Shaping a minibinder for a phage tail assembly protein

How does a small protein hold a surface where oily and charged side chains lie side by side? This site, on a phage tail assembly protein from Sphingomonadales, mixes nonpolar patches with acids, bases and strand backbone, each asking for a different partner. Every structure and binding outcome here is computed, and none is measured.

Target sequence: MEGRRKEGERPSFLNKDLSYDLLVPKTYRVGETEHRVDRVQLRRLTGMDMRILEEARPYTDRLFRIVSDMADLPIVVIEKLDAVDIDRIDDCLGYFREPGSVTGATS

Starting binder: MKLLEFKGNLYVYDEFIDKLYDLETKSIIEDKEAREKLLEEMKEDGADKAIEATEEQVQAALRALMEFDN

Predicted structure:
């Protein structure tokens, strides 16, 4: 967790529209159709996300499920993302749980 | 996620993100109206009973469908 921001501080890699650009884009095929993931749309957490975080499961399983819903990508795609990208996404989700994220530290 | 069989074809439906995968043609049914119509037809035909499979088994089927370059 090197270079971790101060609590309440917006992550530098979180875009204004709450999207996150992957450091390591992923390409996969479904049949003959190629899919590229180079940007993941995030959103603020809801009470349902909090229920998922409280489940008795490994943290990464809970994280991947939440990110799958946000990004509109199946969990099997999320599990292929680079660990650095996953850590950064997790940091963004942590930011969304901090009061400063509501008061518009981004504007 | 659900593993569904309809008219001899296998599908994976990810109901959490509303994505329907056709395992026979190896494609995603991306058009919302086409997806909803097909899911509706499955219900009307009694094919809405999912094949018995664990979440891990369904994920494995979807994982096998997708070919990652990296």
């Amino acid at each position: 967790m090197e270079g971790r921001r101060k609590e309440g501080e917006r992550p530098s890699f979180l875009n204004k529209d709450l999207s996150y650009d992957l450091l390591v884009p992923k390409t996969y095929r479904v049949g003959e159709t190629e899919h590229r993931v180079d940007r993941v749309q995030l959103r603020r957490l809801t009470g349902m996300d909090m229920r998922i975080l409280e489940e008795a499961r490994p943290y990464t399983d809970r994280l991947f499920r939440i990110v799958s819903d946000m990004a509109d990508l199946p969990i099997v795609v999320i599990e292929k993302l680079d660990a650095v990208d996953i850590d950064r996404i997790d940091d963004c989700l942590g930011y969304f749980r901090e009061p400063g994220s509501v008061t518009g530290a981004t504007s | 996620m659900k593993l569904l069989e309809f008219k001899g074809n296998l599908y994976v439906y990810d109901e959490f993100i509303d994505k329907l995968y056709d395992l026979e043609t190896k494609s995603i049914i991306e058009d919302k109206e086409a997806r909803e119509k097909l899911l509706e037809e499955m219900k009307e035909d009694g094919a809405d009973k999912a094949i018995e499979a664990t979440e891990e088994q369904v994920q494995a089927a979807l994982r096998a469908l997708m070919e990652f370059d990296n």

Each mutant is compared with the parent, the best design up to that point. Substitutions are always in the binder.

1. Q: With E67R and D69M, is predicted binding stronger or weaker? A: Much weaker, with no reliable pose. In the binder's tail loop, E67 and D69 make backbone hydrogen bonds to the target's R29 and T27, and E67 also forms a salt bridge with R29. Arginine would turn that attraction into repulsion, though methionine may share the blame.

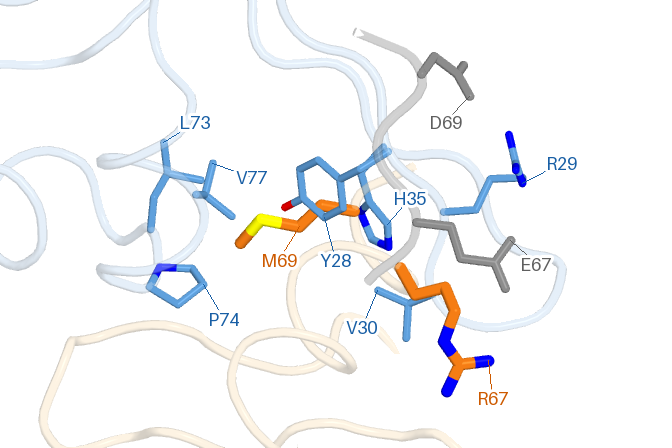
D69M and E67R, overlaid on the parent's pose near target Y28, R29 and V30, with old side chains gray, new ones orange and target residues blue. Here and below, any dashes link polar atoms that lie close in one sampled model; the text counts only contacts that most of the models share.

2. Q: What is the verdict on E67R with F68M? A: Strongly detrimental in the prediction, which finds no dependable pose. The charge facing target R29 is again reversed. Next door in the tail, F68 gives up an aromatic ring that rests against the target's Y28, V77 and K80. Either loss could be responsible.

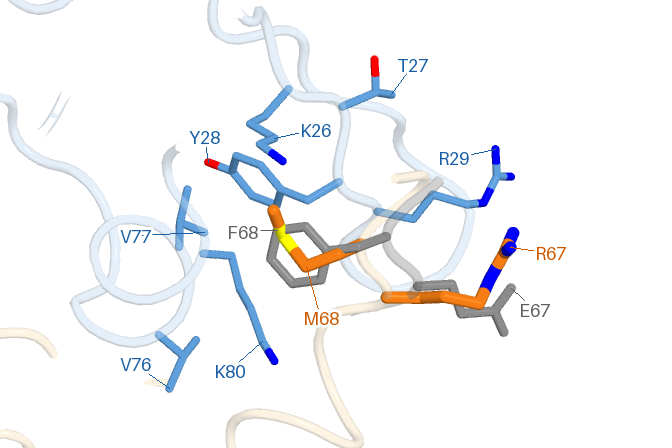
F68M and E67R with target Y28, R29, V77 and K80.

3. Q: If the binder carried D14Y and R63T, would its modelled binding get stronger? A: No, it would weaken sharply, leaving the pose uncertain. D14, in the binder's second strand, only grazes target P74. R63, in its second helix, lies against target V76 and pairs with E79. Short, neutral threonine probably cannot do both jobs, while tyrosine's effect is unknown.

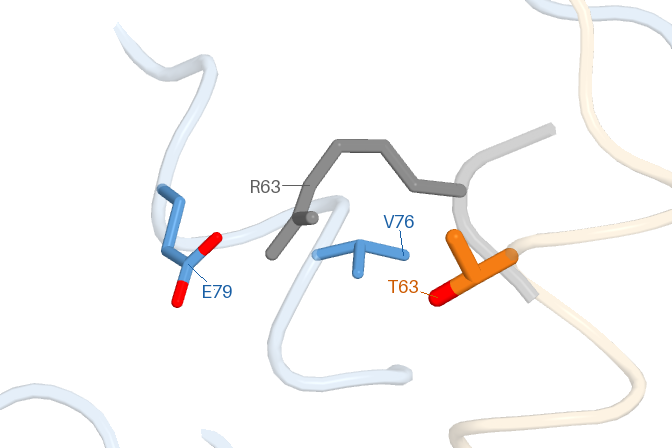
R63T with target V76 and E79.

4. Q: Do S27T and Q59R make predicted binding stronger or weaker? A: Stronger, and this mutant becomes the parent. Position 27, in the fourth strand, just brushes target V30 either way. In the second helix, Q59 rests on target V76, whereas arginine lies against I75 and bridges the acids D61 and E79, despite the target's nearby R57. Binder E55 also gains a salt bridge to R57, though binder K26 loses a backbone bond to target G31. Arginine is the likelier contributor, but is not tested alone.

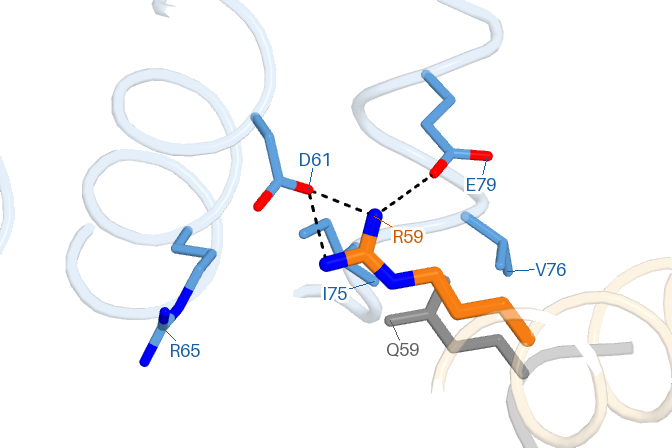
Q59R with target D61, I75, V76 and E79.

5. Q: How are I28T and R59E judged? A: Very detrimental to computed binding, with no trustworthy pose. Glutamate puts a negative charge where R59 pairs with the target's D61 and E79, so repulsion is likely. In the fourth strand, threonine also offers target V30 a smaller, more polar partner than I28.

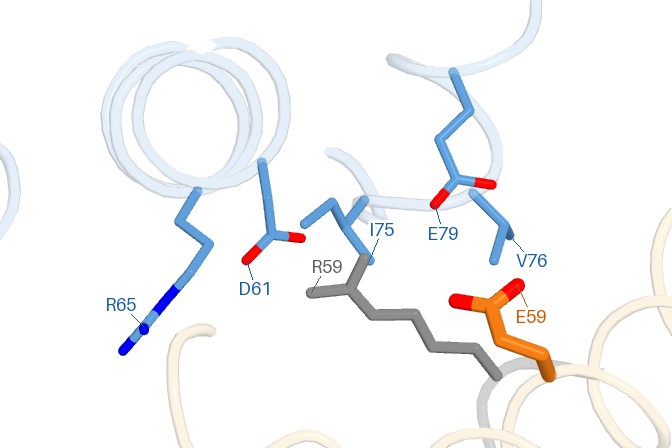
R59E, overlaid on the parent's pose, with target D61, I75 and E79.

6. Q: Would E55D and R59H strengthen predicted binding? A: No, it would stay about the same, and the parent is kept. In the second helix, the shorter D55 loses the salt bridge to target R57, but also escapes the like charge of target D61. H59 keeps the contact with target I75 and replaces two salt bridges with a hydrogen bond to E79. Those bridges therefore seem dispensable in this combination.

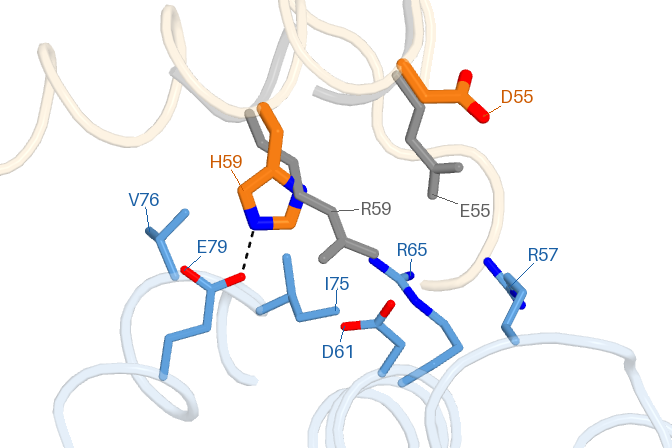
R59H and E55D with target R57, D61, I75 and E79.

7. Q: Which word fits predicted binding with Y21Q and E67S, stronger or weaker? A: Weaker, by a wide margin, and no pose is convincing. Y21, in the third strand, touches target P74 only lightly. Serine at 67 could still bond through its backbone but cannot form the salt bridge to target R29. Losing the ring, the charge or both may matter.

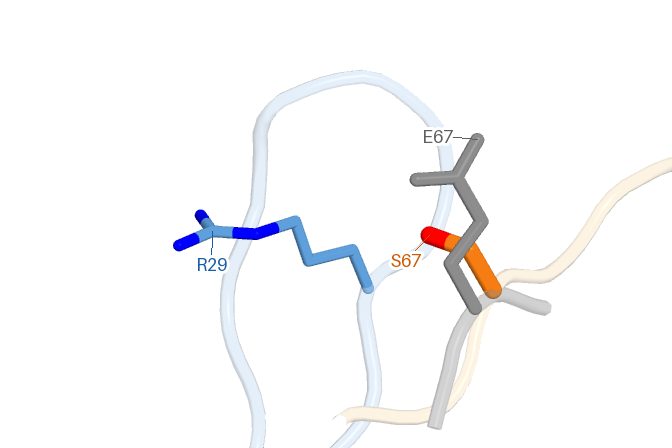
E67S with target R29.

8. Q: What is the call on E55W with D69S? A: Detrimental, according to the model. Tryptophan settles against the target's D61 and I75 but forfeits the salt bridge to R57. Serine keeps the tail's backbone bond to target T27 and adds another hydrogen bond there, yet loses the packing on T27 and the salt bridge to R29 that D69 has in this parent. The new contacts apparently fall short of the old.

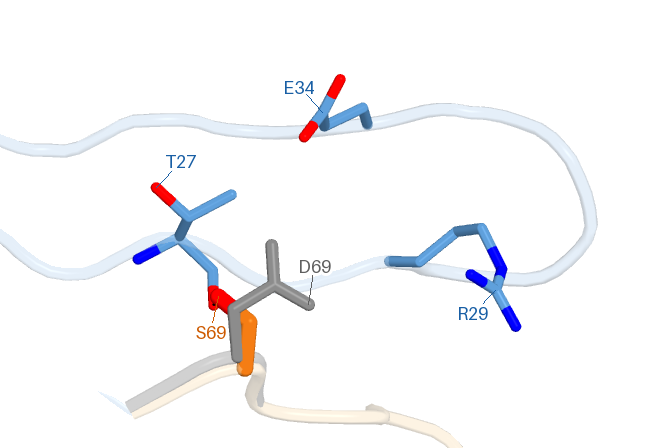
D69S with target T27, R29 and E34.

9. Q: If the binder had F16Y and D22N, would computed binding get stronger? A: Yes, and this mutant is the new parent. In a binder loop, F16 touches the target's I52, R65 and D69, while tyrosine keeps only R65. Position 22, in the third strand, has no lasting contact either way. Elsewhere, binder D14 gains a salt bridge to target R65, and binder M1 meets target I75. The benefit may be indirect, and neither substitution can claim it alone.

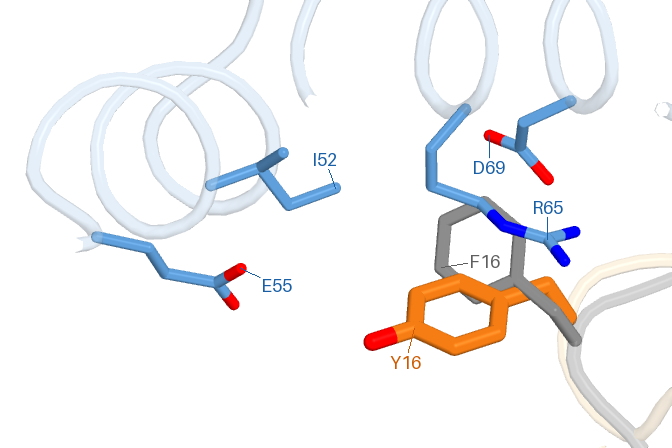
F16Y with target I52, R65 and D69.

10. Q: Is the mutant with E44A and L65V predicted to bind more strongly or more weakly? A: Far more weakly. Position 44, in the first helix, stays clear of the target. L65, in the second, packs against target V30, whereas valine merely skims R29, V30 and G31. Binder M66 now reaches V30 and binder K26 regains its backbone bond to G31, evidently without making up the loss.

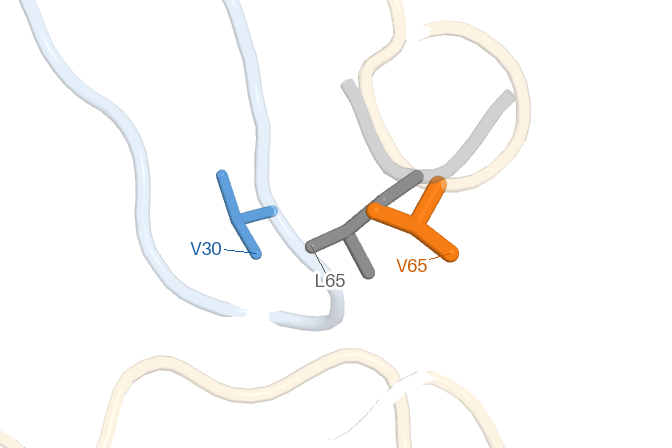
L65V with target V30.

11. Q: And the verdict on A61K with L65V? A: Heavily detrimental to predicted binding. Position 61, in the second helix, makes no persistent contact, and valine again hardly reaches target V30. Two large losses with different partner substitutions point to L65V. Valine is shorter than leucine and less suited to a helix, and either property could matter.

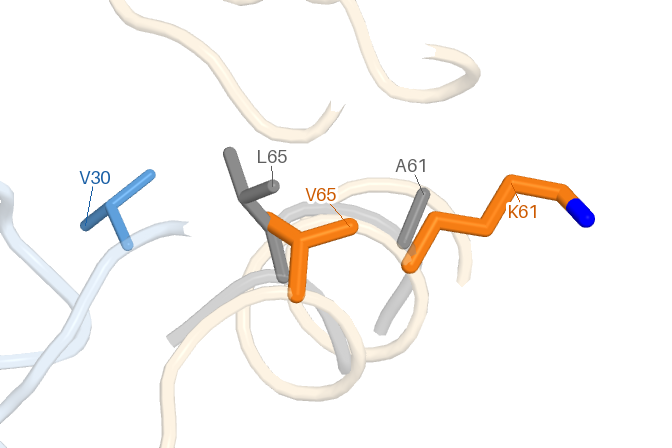
L65V and A61K with target V30.

12. Q: Would I17T and I28K be expected to tighten binding? A: No, it would weaken greatly, with no settled pose. Loop residue I17 lightly touches the target around D72, L73 and P74, and I28 packs on target V30. Both replacements are more polar. As with I28T, taking a nonpolar partner from V30 is a plausible cause, though unproven.

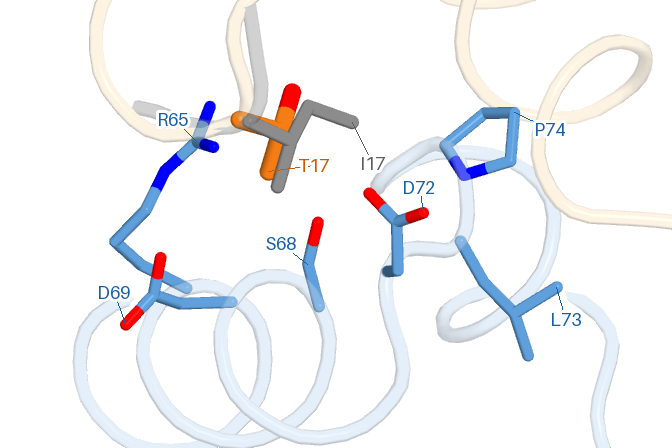
I17T, overlaid on the parent's pose, with target D72, L73 and P74.

13. Q: Stronger or weaker: what is predicted for L62K and D69G? A: Much weaker, and the pose cannot be trusted. L62, in the second helix, covers target V76, which offers nothing to balance lysine's charge. Glycine removes the side chain lying on target T27 and may make the tail too flexible. The two effects cannot be separated.

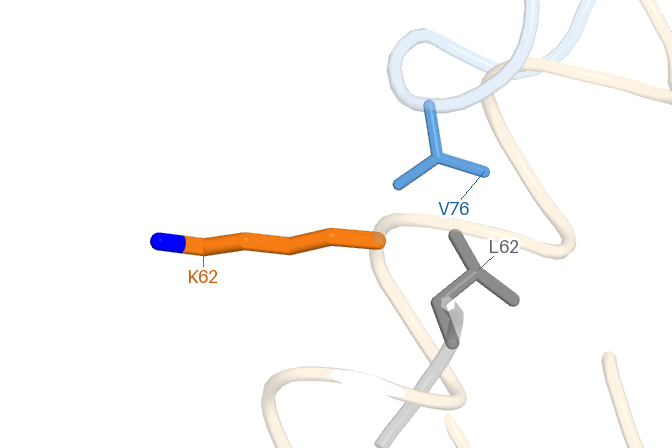
L62K, overlaid on the parent's pose, with target V76.

14. Q: What verdict do F68Q and D69S receive? A: Severely detrimental in the model. Neither new residue holds on to the target, so the tail loses its packing on Y28, V77 and K80 and its backbone bonds to T27. Binder D14 also loses its bridge to target R65. Since serine keeps its hold on T27 in mutant 8, the missing ring is the likelier reason the tail lets go.

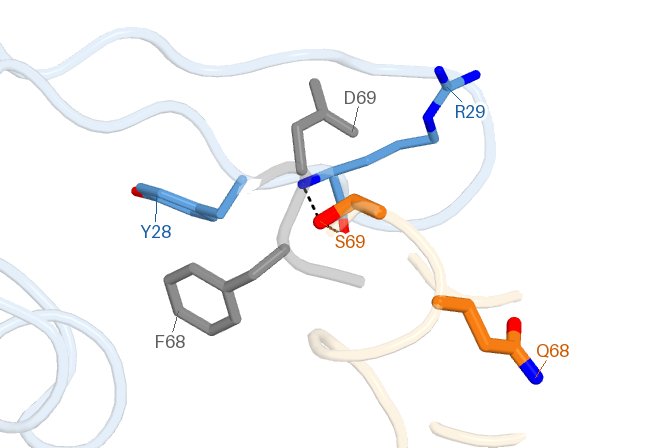
F68Q and D69S with target Y28 and R29, the old binder overlaid on the new pose.

15. Q: If the binder carried Y21P and K26F, would predicted binding improve? A: No, it would fall steeply, with no credible pose. In this parent, Y21 packs on target P74 and binder K26 on target G31. Proline removes the aromatic ring and a backbone hydrogen-bond donor, possibly disrupting the third strand. Phenylalanine in the fourth may crowd G31.

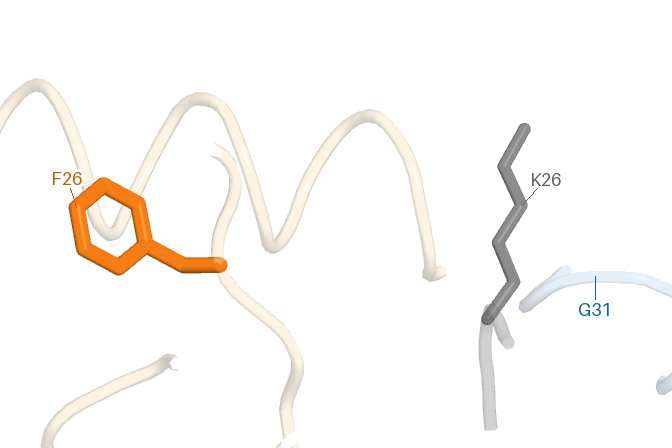
K26F, overlaid on the parent's pose, with target G31.

16. Q: With E67A and F68M, is modelled binding stronger or weaker? A: Far weaker. Alanine preserves the backbone bond to target R29, the only steady contact of E67 in this parent. Methionine still meets target Y28 and K80 but misses V77, and binder D69 comes away from target T27. A flexible chain seems a poor replacement for the ring, although the lost glutamate may contribute.

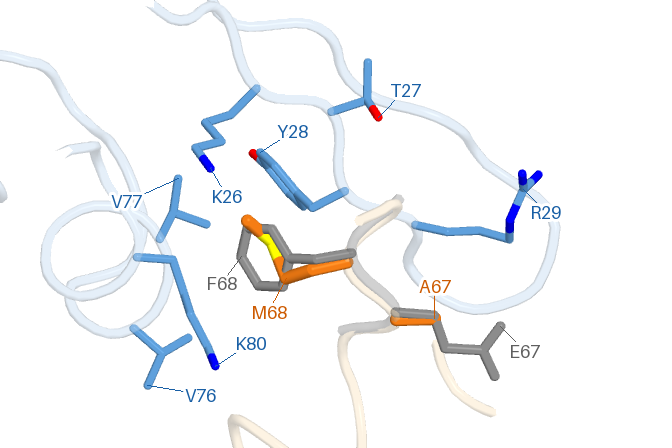
F68M and E67A with target Y28, R29, V77 and K80.

The best design overall is mutant 9, carrying F16Y, D22N, S27T and Q59R. It is predicted to bind far better than the starting binder, with a confidently modelled interface.

Final binder: MKLLEFKGNLYVYDEYIDKLYNLETKTIIEDKEAREKLLEEMKEDGADKAIEATEEQVRAALRALMEFDN

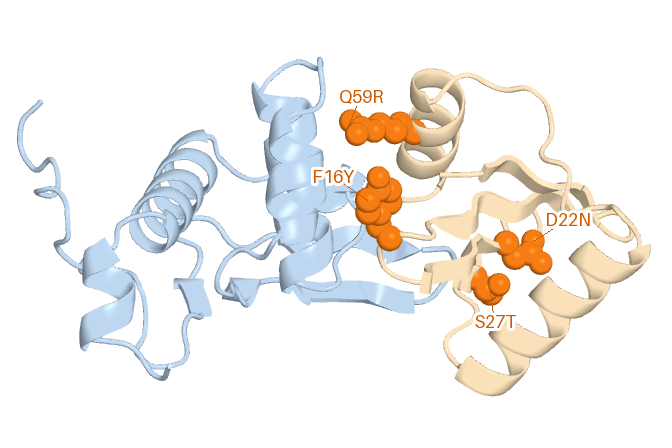
The final complex, with the target pale blue, the binder pale orange and side chains that differ from the start as orange spheres.

What does this target want? The predictions favor a tail running along target residues 25 to 29 through backbone hydrogen bonds, with acidic E67 and D69 flanking an aromatic F68 that rests on the target's Y28, V77 and K80. They favor nonpolar binder side chains over the target's nonpolar ones: I28 and L65 on V30, L62 on V76, and M66 and Y21 on P74. The target's acids suit binder K19 at D72, R63 at E79, and R59 at D61 and E79, though histidine at 59 does about as well alongside E55D. Binder Y16 and D14 meet target R65.

Because every mutant changes two positions, the cautions are inferences. The predictions argue against shortening binder L65, losing the ring at 68, putting polar residues at 28 or 62, and placing like charges face to face at 59 or 67.